# Designing a nanobody against 2-C-methyl-D-erythritol 2,4-cyclodiphosphate synthase

The target is 2-C-methyl-D-erythritol 2,4-cyclodiphosphate synthase from Sodalis glossinidius.

Target sequence: MRIGHGFDVHKFGGEGPLIIGGVRIPYPQGLLAHSDGDVALHTATDALLGAAALGDIGKLFPDTDSAFKGADSRALLREAWRRIAAKGYRLGNLDITLIAQVPKMALHIPQMRVNIAEDLGCHMDDVNVKATTTEQLGFTGRGEGIACEAVALLVRTS

Starting nanobody, numbered sequentially rather than by an antibody scheme: QVQLQESGGGLVQPGGSLRLSCAASGFTLRDNQMSWVRQAPGEGREWVSSIARYGGFTYYADSVKGRFTIARDNVKNTLYLLMDSLKSDDTAVYYCARYDYKAVDGYGSWGQGTQVTVSS

The predicted pose of the binder on its target:
């Protein structure tokens, strides 16, 4: 069994859309990034890559590569997973924590779990997403951005 | 043009069963994540079930797990929701939706809905 951890932060900016876990959430701004700014999928990708010892999302999908400019983060997750599965791993489970004061995430969490489970080709029970505030403390509490943590477990298929 | 048409709703007693259908045209169900979403009077929309584009995986809200089954027929291009052991709190308008991450809340195409009423 192999464990990986991901951590990522994105600043609010621009006119959006705000995309989290593959879900467009109503909000006046998006998250600043080279991709669609999906902090949950980036963080999950990093956790999965870490568990496979394949580095991080920036190594596999450099922001200097024009092939990934404006890329759909779900496509990046699927490509990362394809490489992980090719090394003989299957998903044990994935646990994602979104850290944000705004916007409220709870109504969108089921669809986030469906999107991630679809991309990983797994059961929804293998993917958890949860959200918390920082009690109005710090940059997340001031509504300046969203932080995310993820933990992934990989197991060998053979 | 994209169209989704739900049917099969009706009045049923608690413990009863229904099968909802959603006929799709203008796109291929096989290539899309498809969902059932419901809305009770005076409530927001509630996700019920989804079927993946690939791999044949199906997903369910906890409130319907073990009672509802989502399925699709790619030859007829039709989505189904088989509902068993119906309860009064399943009363709602049920919508078939195609997932589109560019749409607000993720559903870019909706049907007109079919009413399910669970009442004695």
């Amino acid at each position: 069994m192999r464990i990986g951890h991901g951590f990522d932060v994105h600043k609010f900016g621009g006119e959006g859309p705000l995309i989290i876990g593959g879900v467009r959430i109503p909000y006046p701004q998006g998250l600043l990034a080279h991709s669609d700014g999906d902090v949950a999928l980036h963080t999950a990708t990093d956790a999965l890559l870490g568990a496979a010892a394949l580095g991080d999302i920036g190594k596999l999908f450099p922001d200097t590569d024009s092939a990934f400019k404006g890329a759909d983060s779900r496509a990046l997750l699927r490509e990362a997973w394809r490489r992980i599965a090719a090394k003989g791993y299957r998903l044990g489970n994935l646990d994602i924590t979104l850290i944000a004061q705004v916007p409220k995430m709870a109504l969108h969490i089921p669809q986030m779990r469906v999107n991630i489970a679809e991309d990983l080709g797994c059961h929804m029970d293998d993917v958890n997403v949860k959200a918390t505030t920082t009690e109005q403390l710090g940059f997340t509490g001031r509504g300046e951005g969203i932080a995310c943590e993820a933990v992934a477990l990989l197991v060998r298929t053979s | 043009q994209v169209q989704l048409q739900e049917s099969g709703g009706g009045l049923v007693q608690p413990g009863g069963s229904l099968r909802l259908s959603c006929a799709a045209s203008g796109f291929t169900l096989r290539d899309n994540q498809m969902s059932w979403v419901r809305q009770a009077p005076g409530e927001g929309r509630e996700w019920v079930s989804s079927i993946a584009r690939y791999g044949g995986f199906t997903y369910y809200a906890d409130s319907v797990k073990g009672r509802f089954t989502i399925a699709r027929d790619n030859v007829k291009n039709t989505l189904y929701l088989l509902m068993d052991s119906l309860k009064s709190d399943d009363t709602a308008v049920y919508y078939c939706a195609r997932y589109d991450y560019k749409a607000v809340d993720g559903y870019g195409s909706w049907g007109q809905g079919t009413q399910v009423t669970v009442s004695s």

Every structure and every effect on binding here is a computational prediction, not a measurement.

## Round 1: G to R at position 55, F to M at position 57

What happens when the binder's CDR2 loop gains a positive charge and trades an aromatic ring for a flexible chain?

Prediction: Computed binding stays about level. Neither glycine nor arginine at position 55 keeps in touch with the target, and M57 rests against target loop residues G121, C122 and H123, as F57 does. Elsewhere, gains accompany losses: binder Y99 adds a hydrogen bond to target R74, while binder R53 loses its salt bridge to target D119. The starting design remains the incumbent, the best so far.

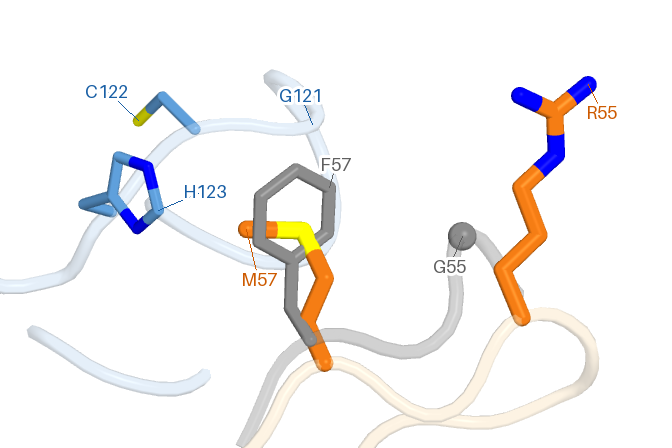
F to M at position 57 and G to R at position 55, with old side chains gray, new ones orange and target G121, C122 and H123 blue. Here and below, any dashes link polar atoms that lie close in one sampled model; only those that persist from model to model count as bonds in the text.

## Round 2: F to R at position 57, D to E at position 105

How does the binder fare with arginine in CDR2 and a longer acidic side chain in CDR3?

Prediction: Predicted affinity decreases sharply. In the incumbent, F57 lies against target G121 to H123, and D105 forms a backbone-to-backbone hydrogen bond with target R24. The mutant cannot be placed reliably on the target, and the two mutations' effects cannot be separated. Both are dropped.

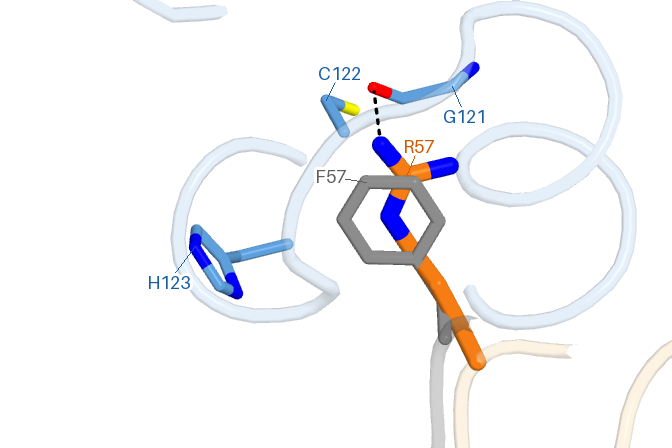
F to R at position 57, beside target G121, C122 and H123.

## Round 3: F to R at position 57, Y to S at position 101

What if the same arginine comes with a small serine in CDR3?

Prediction: Computed binding goes down slightly. Binder R57 leaves the target's G121 loop to form a salt bridge with target E118, and binder Q33 loses its hydrogen bonds to target N115 and E118. Binder S101 only grazes target R24, whereas the tyrosine leans on target I19. Arginine may be competing with Q33 for E118, although the pairing leaves the cause open. The incumbent stays.

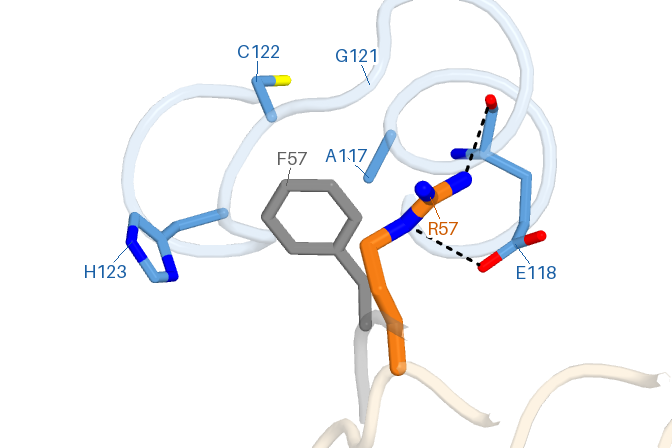
F to R at position 57, with target E118 and the stretch from G121 to H123.

## Round 4: Q to I at position 33, Y to S at position 99

What comes of a hydrophobic residue in CDR1 together with a shorter side chain in CDR3?

Prediction: There is a large decrease in predicted affinity. The incumbent's Q33 hydrogen-bonds to target helix residues Q111, N115 and E118, while its Y99 links target N115 with the backbone of target G22. No dependable bound structure emerges for the mutant. Isoleucine's side chain cannot form hydrogen bonds and serine lacks tyrosine's reach, so either could be responsible. Neither is kept.

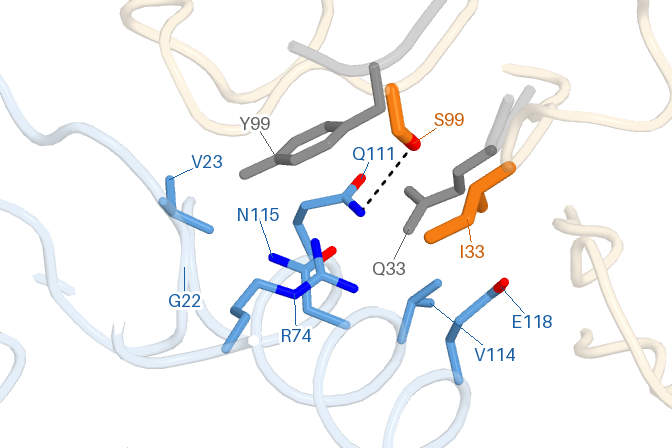
Q to I at position 33 and Y to S at position 99, among target G22, Q111, N115 and E118.

## Round 5: G to R at position 55

What does this CDR2 arginine do on its own?

Prediction: Computed binding goes down steeply. Binder G55 has no lasting contact with the target, and the mutant's placement is uncertain, so contacts do not explain the result. Glycine may permit a loop shape that arginine strains, a cost that M57 perhaps offsets in round 1. The incumbent keeps its glycine.

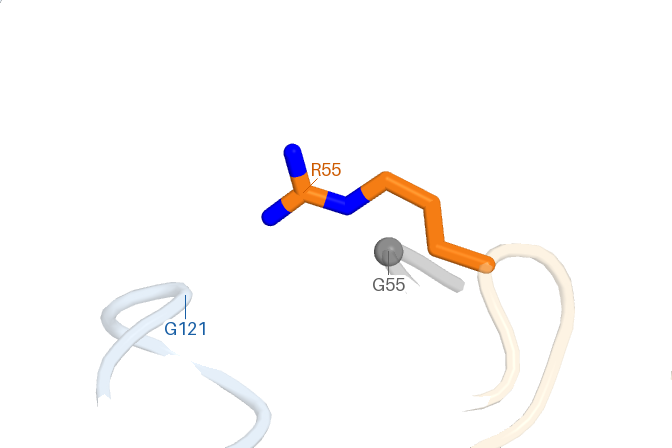
G to R at position 55, shown with target G121.

## Round 6: F to M at position 57

And what does the CDR2 methionine do on its own?

Prediction: Predicted affinity increases. Binder M57 still sits against target G121 and C122, though no longer H123, and binder Y59 loses a hydrogen bond to the C122 backbone. In CDR3, however, binder Y99, D105 and Y107 now nestle against target G22, H108 and Q111, respectively. A flexible, nonpolar chain may follow the target loop more easily than a rigid ring, letting the rest of the binder settle. This design becomes the incumbent.

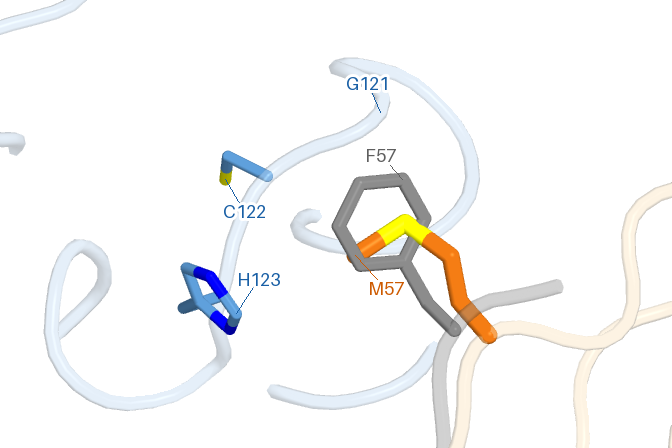
F to M at position 57, next to target G121, C122 and H123.

## Round 7: M to N at position 57, G to W at position 106

Suppose position 57 turns short and polar while a CDR3 glycine becomes tryptophan: what follows?

Prediction: Computed binding goes far down. The incumbent's M57 meets target G121 and C122, and its G106 just brushes target V23 and R24. The mutant has no trustworthy docked arrangement. Tryptophan may crowd the interface, or asparagine may give up useful nonpolar contact. Both mutations are discarded.

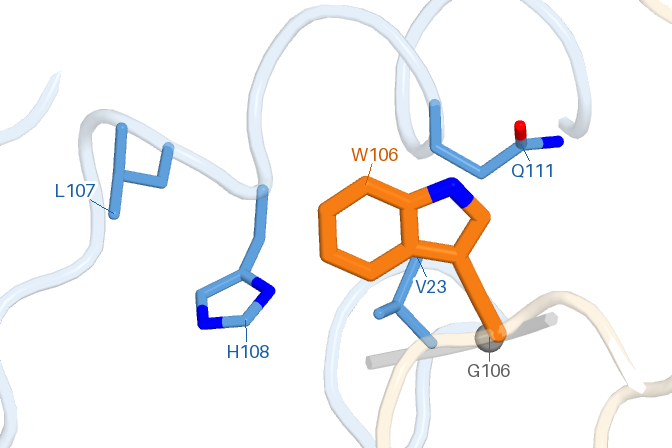
G to W at position 106, with target V23, L107, H108 and Q111.

## Round 8: Y to F at position 59, Y to T at position 107

What if a CDR2 tyrosine becomes phenylalanine and a CDR3 tyrosine becomes threonine?

Prediction: The pair decreases predicted affinity. Binder F59 preserves the ring's contacts with target V114, A117 and M124, but T107 loses both the hydrogen bond and the close fit that Y107 has with target Q111. Binder R53 also loses its salt bridge to target E118, though D105 gains a hydrogen bond to target H108. Threonine's short reach is a plausible cause, but it is not tested alone. Both tyrosines stay.

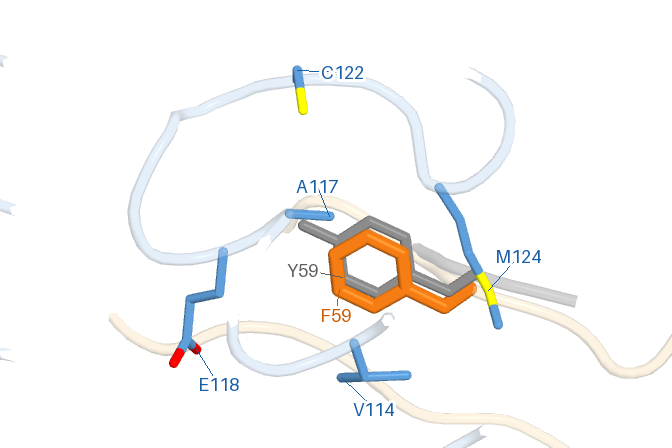
Y to F at position 59, near target V114, A117, E118 and M124.

## Round 9: Q to R at position 33

How does a longer, positively charged side chain do in CDR1?

Prediction: Computed binding goes down. Like glutamine, binder R33 hydrogen-bonds to target Q111 and N115 and touches V114, and it now forms a salt bridge with target E118. But it also brings its charge close to target R74, and binder S50 and A52 lose contact with target V114 and E118. Repulsion and extra bulk probably outweigh the salt bridge. Q33 is retained.

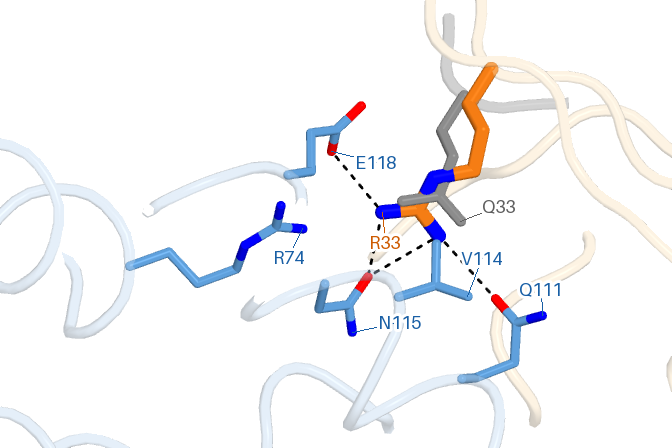
Q to R at position 33, among target R74, Q111, N115 and E118.

## Round 10: V to H at position 104

What happens when a small hydrophobic CDR3 residue becomes a polar ring?

Prediction: Predicted affinity decreases greatly. Binder V104 lies against target R24 and P26, whereas the histidine variant finds no well-defined position on the target. Proline and the hydrocarbon stem of arginine offer a nonpolar surface, which may suit an aliphatic side chain better than histidine. The incumbent is unchanged.

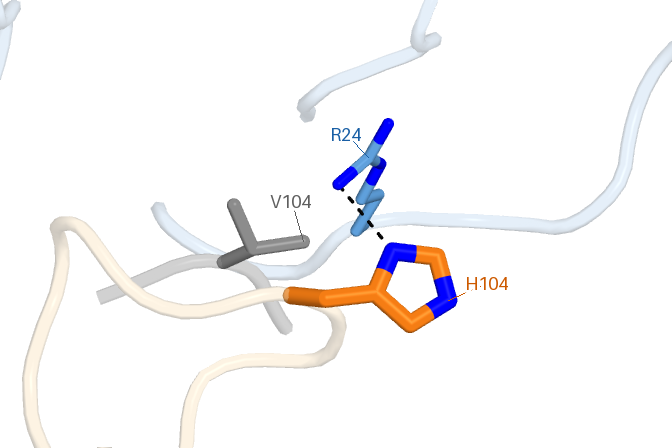
V to H at position 104 near target R24, with the old binder laid onto the new pose.

## Round 11: V to L at position 104, D to N at position 105

What about leucine there, with the neighboring acid changed to an amide?

Prediction: Computed binding goes up. Binder L104 covers target R24 and P26, as valine does. Binder N105 keeps the backbone hydrogen bond to target R24 and the contact with H108, and also reaches P26. The larger hydrophobic group or the removal of a charge could be helping, and this round cannot say which. Both mutations enter the incumbent.

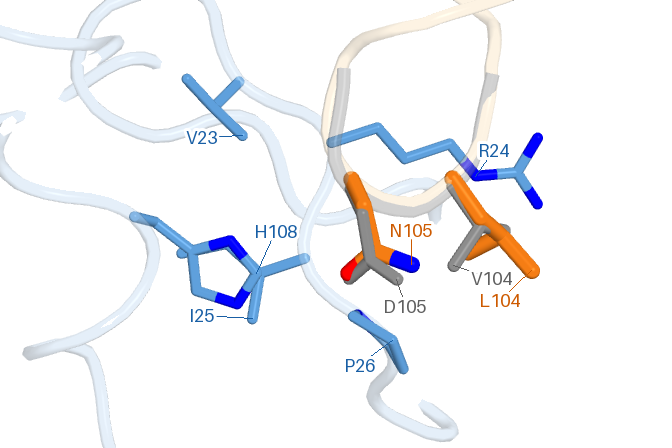
V to L at position 104 and D to N at position 105, with target R24, P26 and H108.

## Round 12: R to S at position 53, G to P at position 106

What results from removing a CDR2 charge while stiffening CDR3 with proline?

Prediction: A steep decrease in predicted affinity follows. Although the incumbent's R53 sits near the like charges of target R74 and R78, it holds target E118 through a salt bridge and a backbone hydrogen bond. Its G106 only skims target V23 and R24. The mutant's binding geometry is unresolved, so the missing arginine and a proline-distorted backbone both remain possible causes. Neither mutation is carried forward.

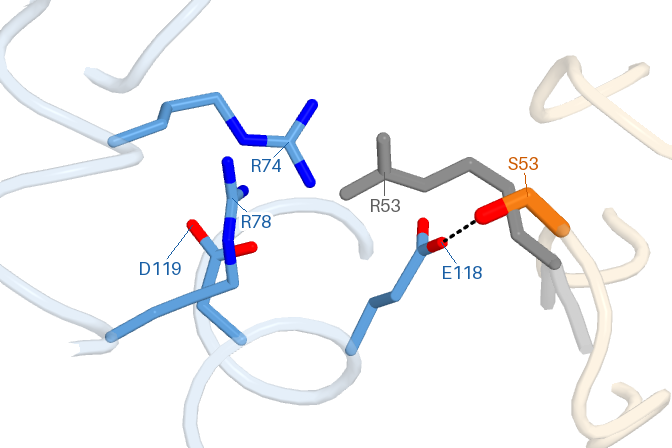
R to S at position 53, with target R74, R78, E118 and D119.

## Round 13: N to D at position 105

What if CDR3 takes back its aspartate while keeping L104?

Prediction: Computed binding goes down. Binder D105 maintains the backbone bond to target R24 and still touches H108, but loses P26, while binder L104 slips off R24. Because aspartate and asparagine are nearly the same size, the comparison suggests that this position prefers an uncharged residue. The incumbent keeps N105.

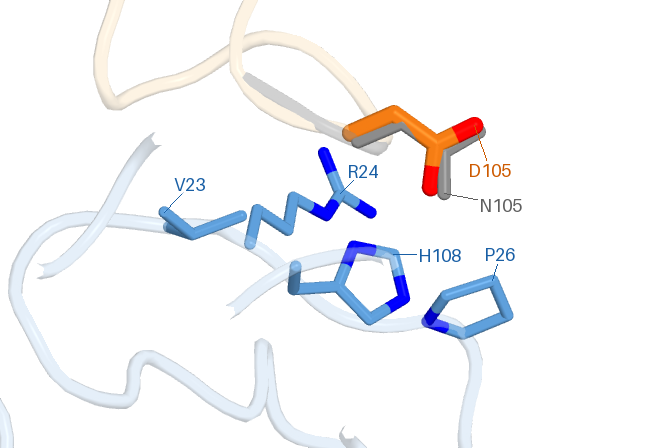
N to D at position 105, beside target V23, R24, P26 and H108.

## Round 14: L to V at position 104

What if CDR3 takes back its valine while keeping N105?

Prediction: Predicted affinity is essentially unchanged. Either side chain rests on target R24 and P26, and a new contact between binder Y101 and target D36 brings no evident benefit. Together with round 13, this points to position 105 as the source of the gain in round 11. The incumbent stands, with L104.

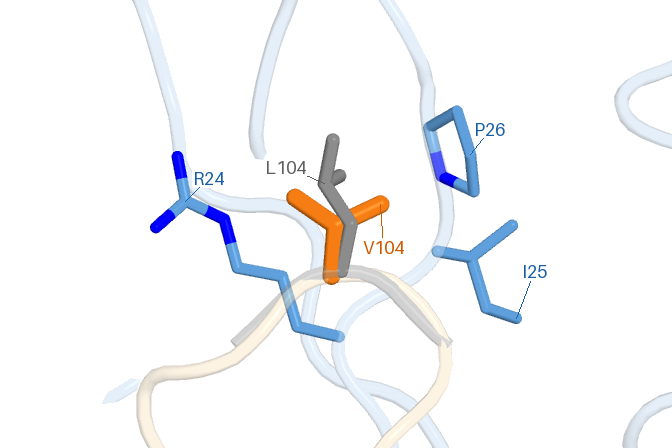
L to V at position 104, beside target R24, I25 and P26.

## Round 15: Y to E at position 59

How does CDR2 respond to an acid in place of an aromatic ring?

Prediction: Computed binding goes down heavily. Binder Y59 lies across target V114, A117 and M124 and hydrogen-bonds to the backbone of target E118. The glutamate variant yields no convincing complex. A charged group is probably a poor match for this hydrophobic patch, which phenylalanine still covers in round 8. Y59 remains.

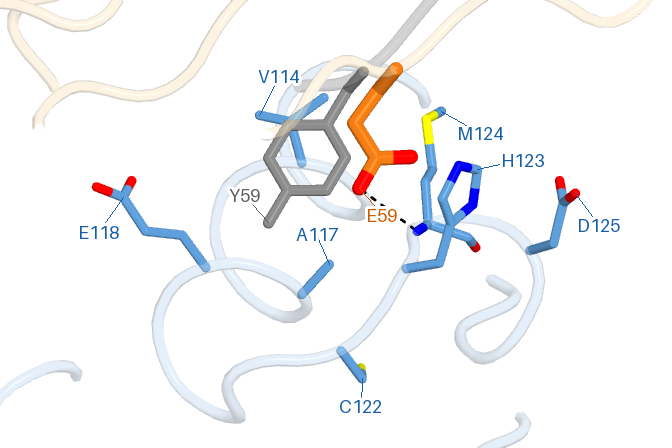
Y to E at position 59, with target V114, A117, E118, M124 and D125.

## Round 16: Q to H at position 33

What does exchanging one hydrogen-bonding side chain for another do in CDR1?

Prediction: Predicted affinity decreases by a wide margin. Binder Q33 bonds to target Q111, N115 and E118 and touches V114, while the histidine variant's placement is too uncertain to interpret. A rigid ring probably cannot put its donors and acceptors where glutamine's flexible amide does. The mutation is dropped.

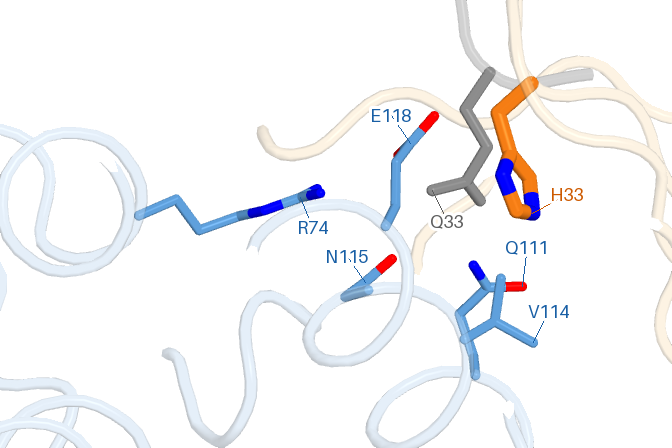
Q to H at position 33, among target Q111, V114, N115 and E118.

## Round 17: Y to S at position 101, N to G at position 105

What happens when two CDR3 residues shrink together?

Prediction: Computed binding goes up. Binder S101 gives up tyrosine's close contact with target I19 and only lightly touches I19, G22 and R24. Binder G105 loses the contacts with target P26 and H108 but preserves the backbone hydrogen bond to R24. These contacts do not explain the gain. Smaller residues may let the loop sit with less strain, but neither mutation can be credited alone. Both join the incumbent.

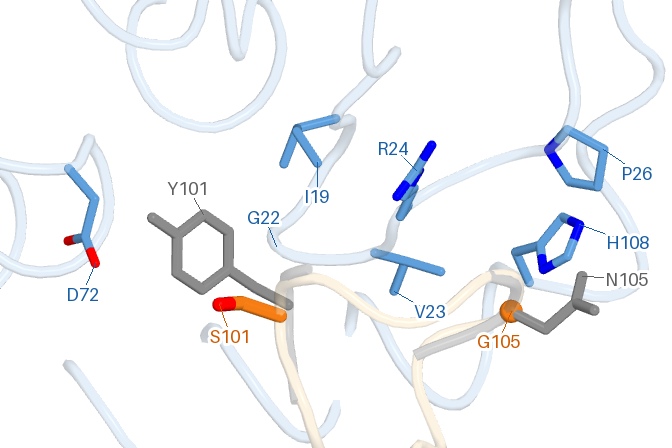
Y to S at position 101 and N to G at position 105, with target I19, G22, R24, P26 and H108.

## The resulting design

The best design comes from round 17, and its predicted affinity is far above that of the start, with a confidently modelled interface. Relative to the start, it carries F to M at position 57, Y to S at position 101, V to L at position 104 and D to G at position 105.

Final sequence: QVQLQESGGGLVQPGGSLRLSCAASGFTLRDNQMSWVRQAPGEGREWVSSIARYGGMTYYADSVKGRFTIARDNVKNTLYLLMDSLKSDDTAVYYCARYDSKALGGYGSWGQGTQVTVSS

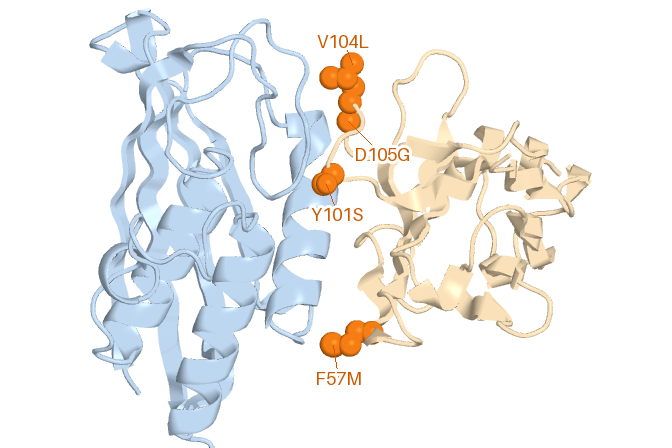
The whole final complex, with the target pale blue, the binder pale orange and side chains that differ from the start as orange spheres.

## What does this target want from a binder?

Along the target helix from Q111 to E118, the predictions favor well-placed hydrogen bonds. Glutamine at binder position 33 outperforms both arginine and histidine. Binder R53, Y99 and Y107 also engage this helix and look worth keeping, although each is changed only alongside another mutation.

The target's hydrophobic patch around V114 and M124 is covered by the aromatic rings of binder Y59 and framework W47, and framework K65 pairs with target D125. Neither framework residue is varied. Against the target loop at G121 and C122, the predictions favor flexible methionine over phenylalanine at binder position 57.

At target R24 and P26, they favor valine or leucine at binder position 104, followed by an uncharged residue at 105 that preserves the backbone hydrogen bond. Asparagine serves, and glycine paired with serine at 101 does better still.

The predictions argue against glutamate at binder position 59, histidine at 104 and arginine at 55 and, less certainly, against bulky or rigid replacements for binder G106. A glycine can matter even when it scarcely meets the target.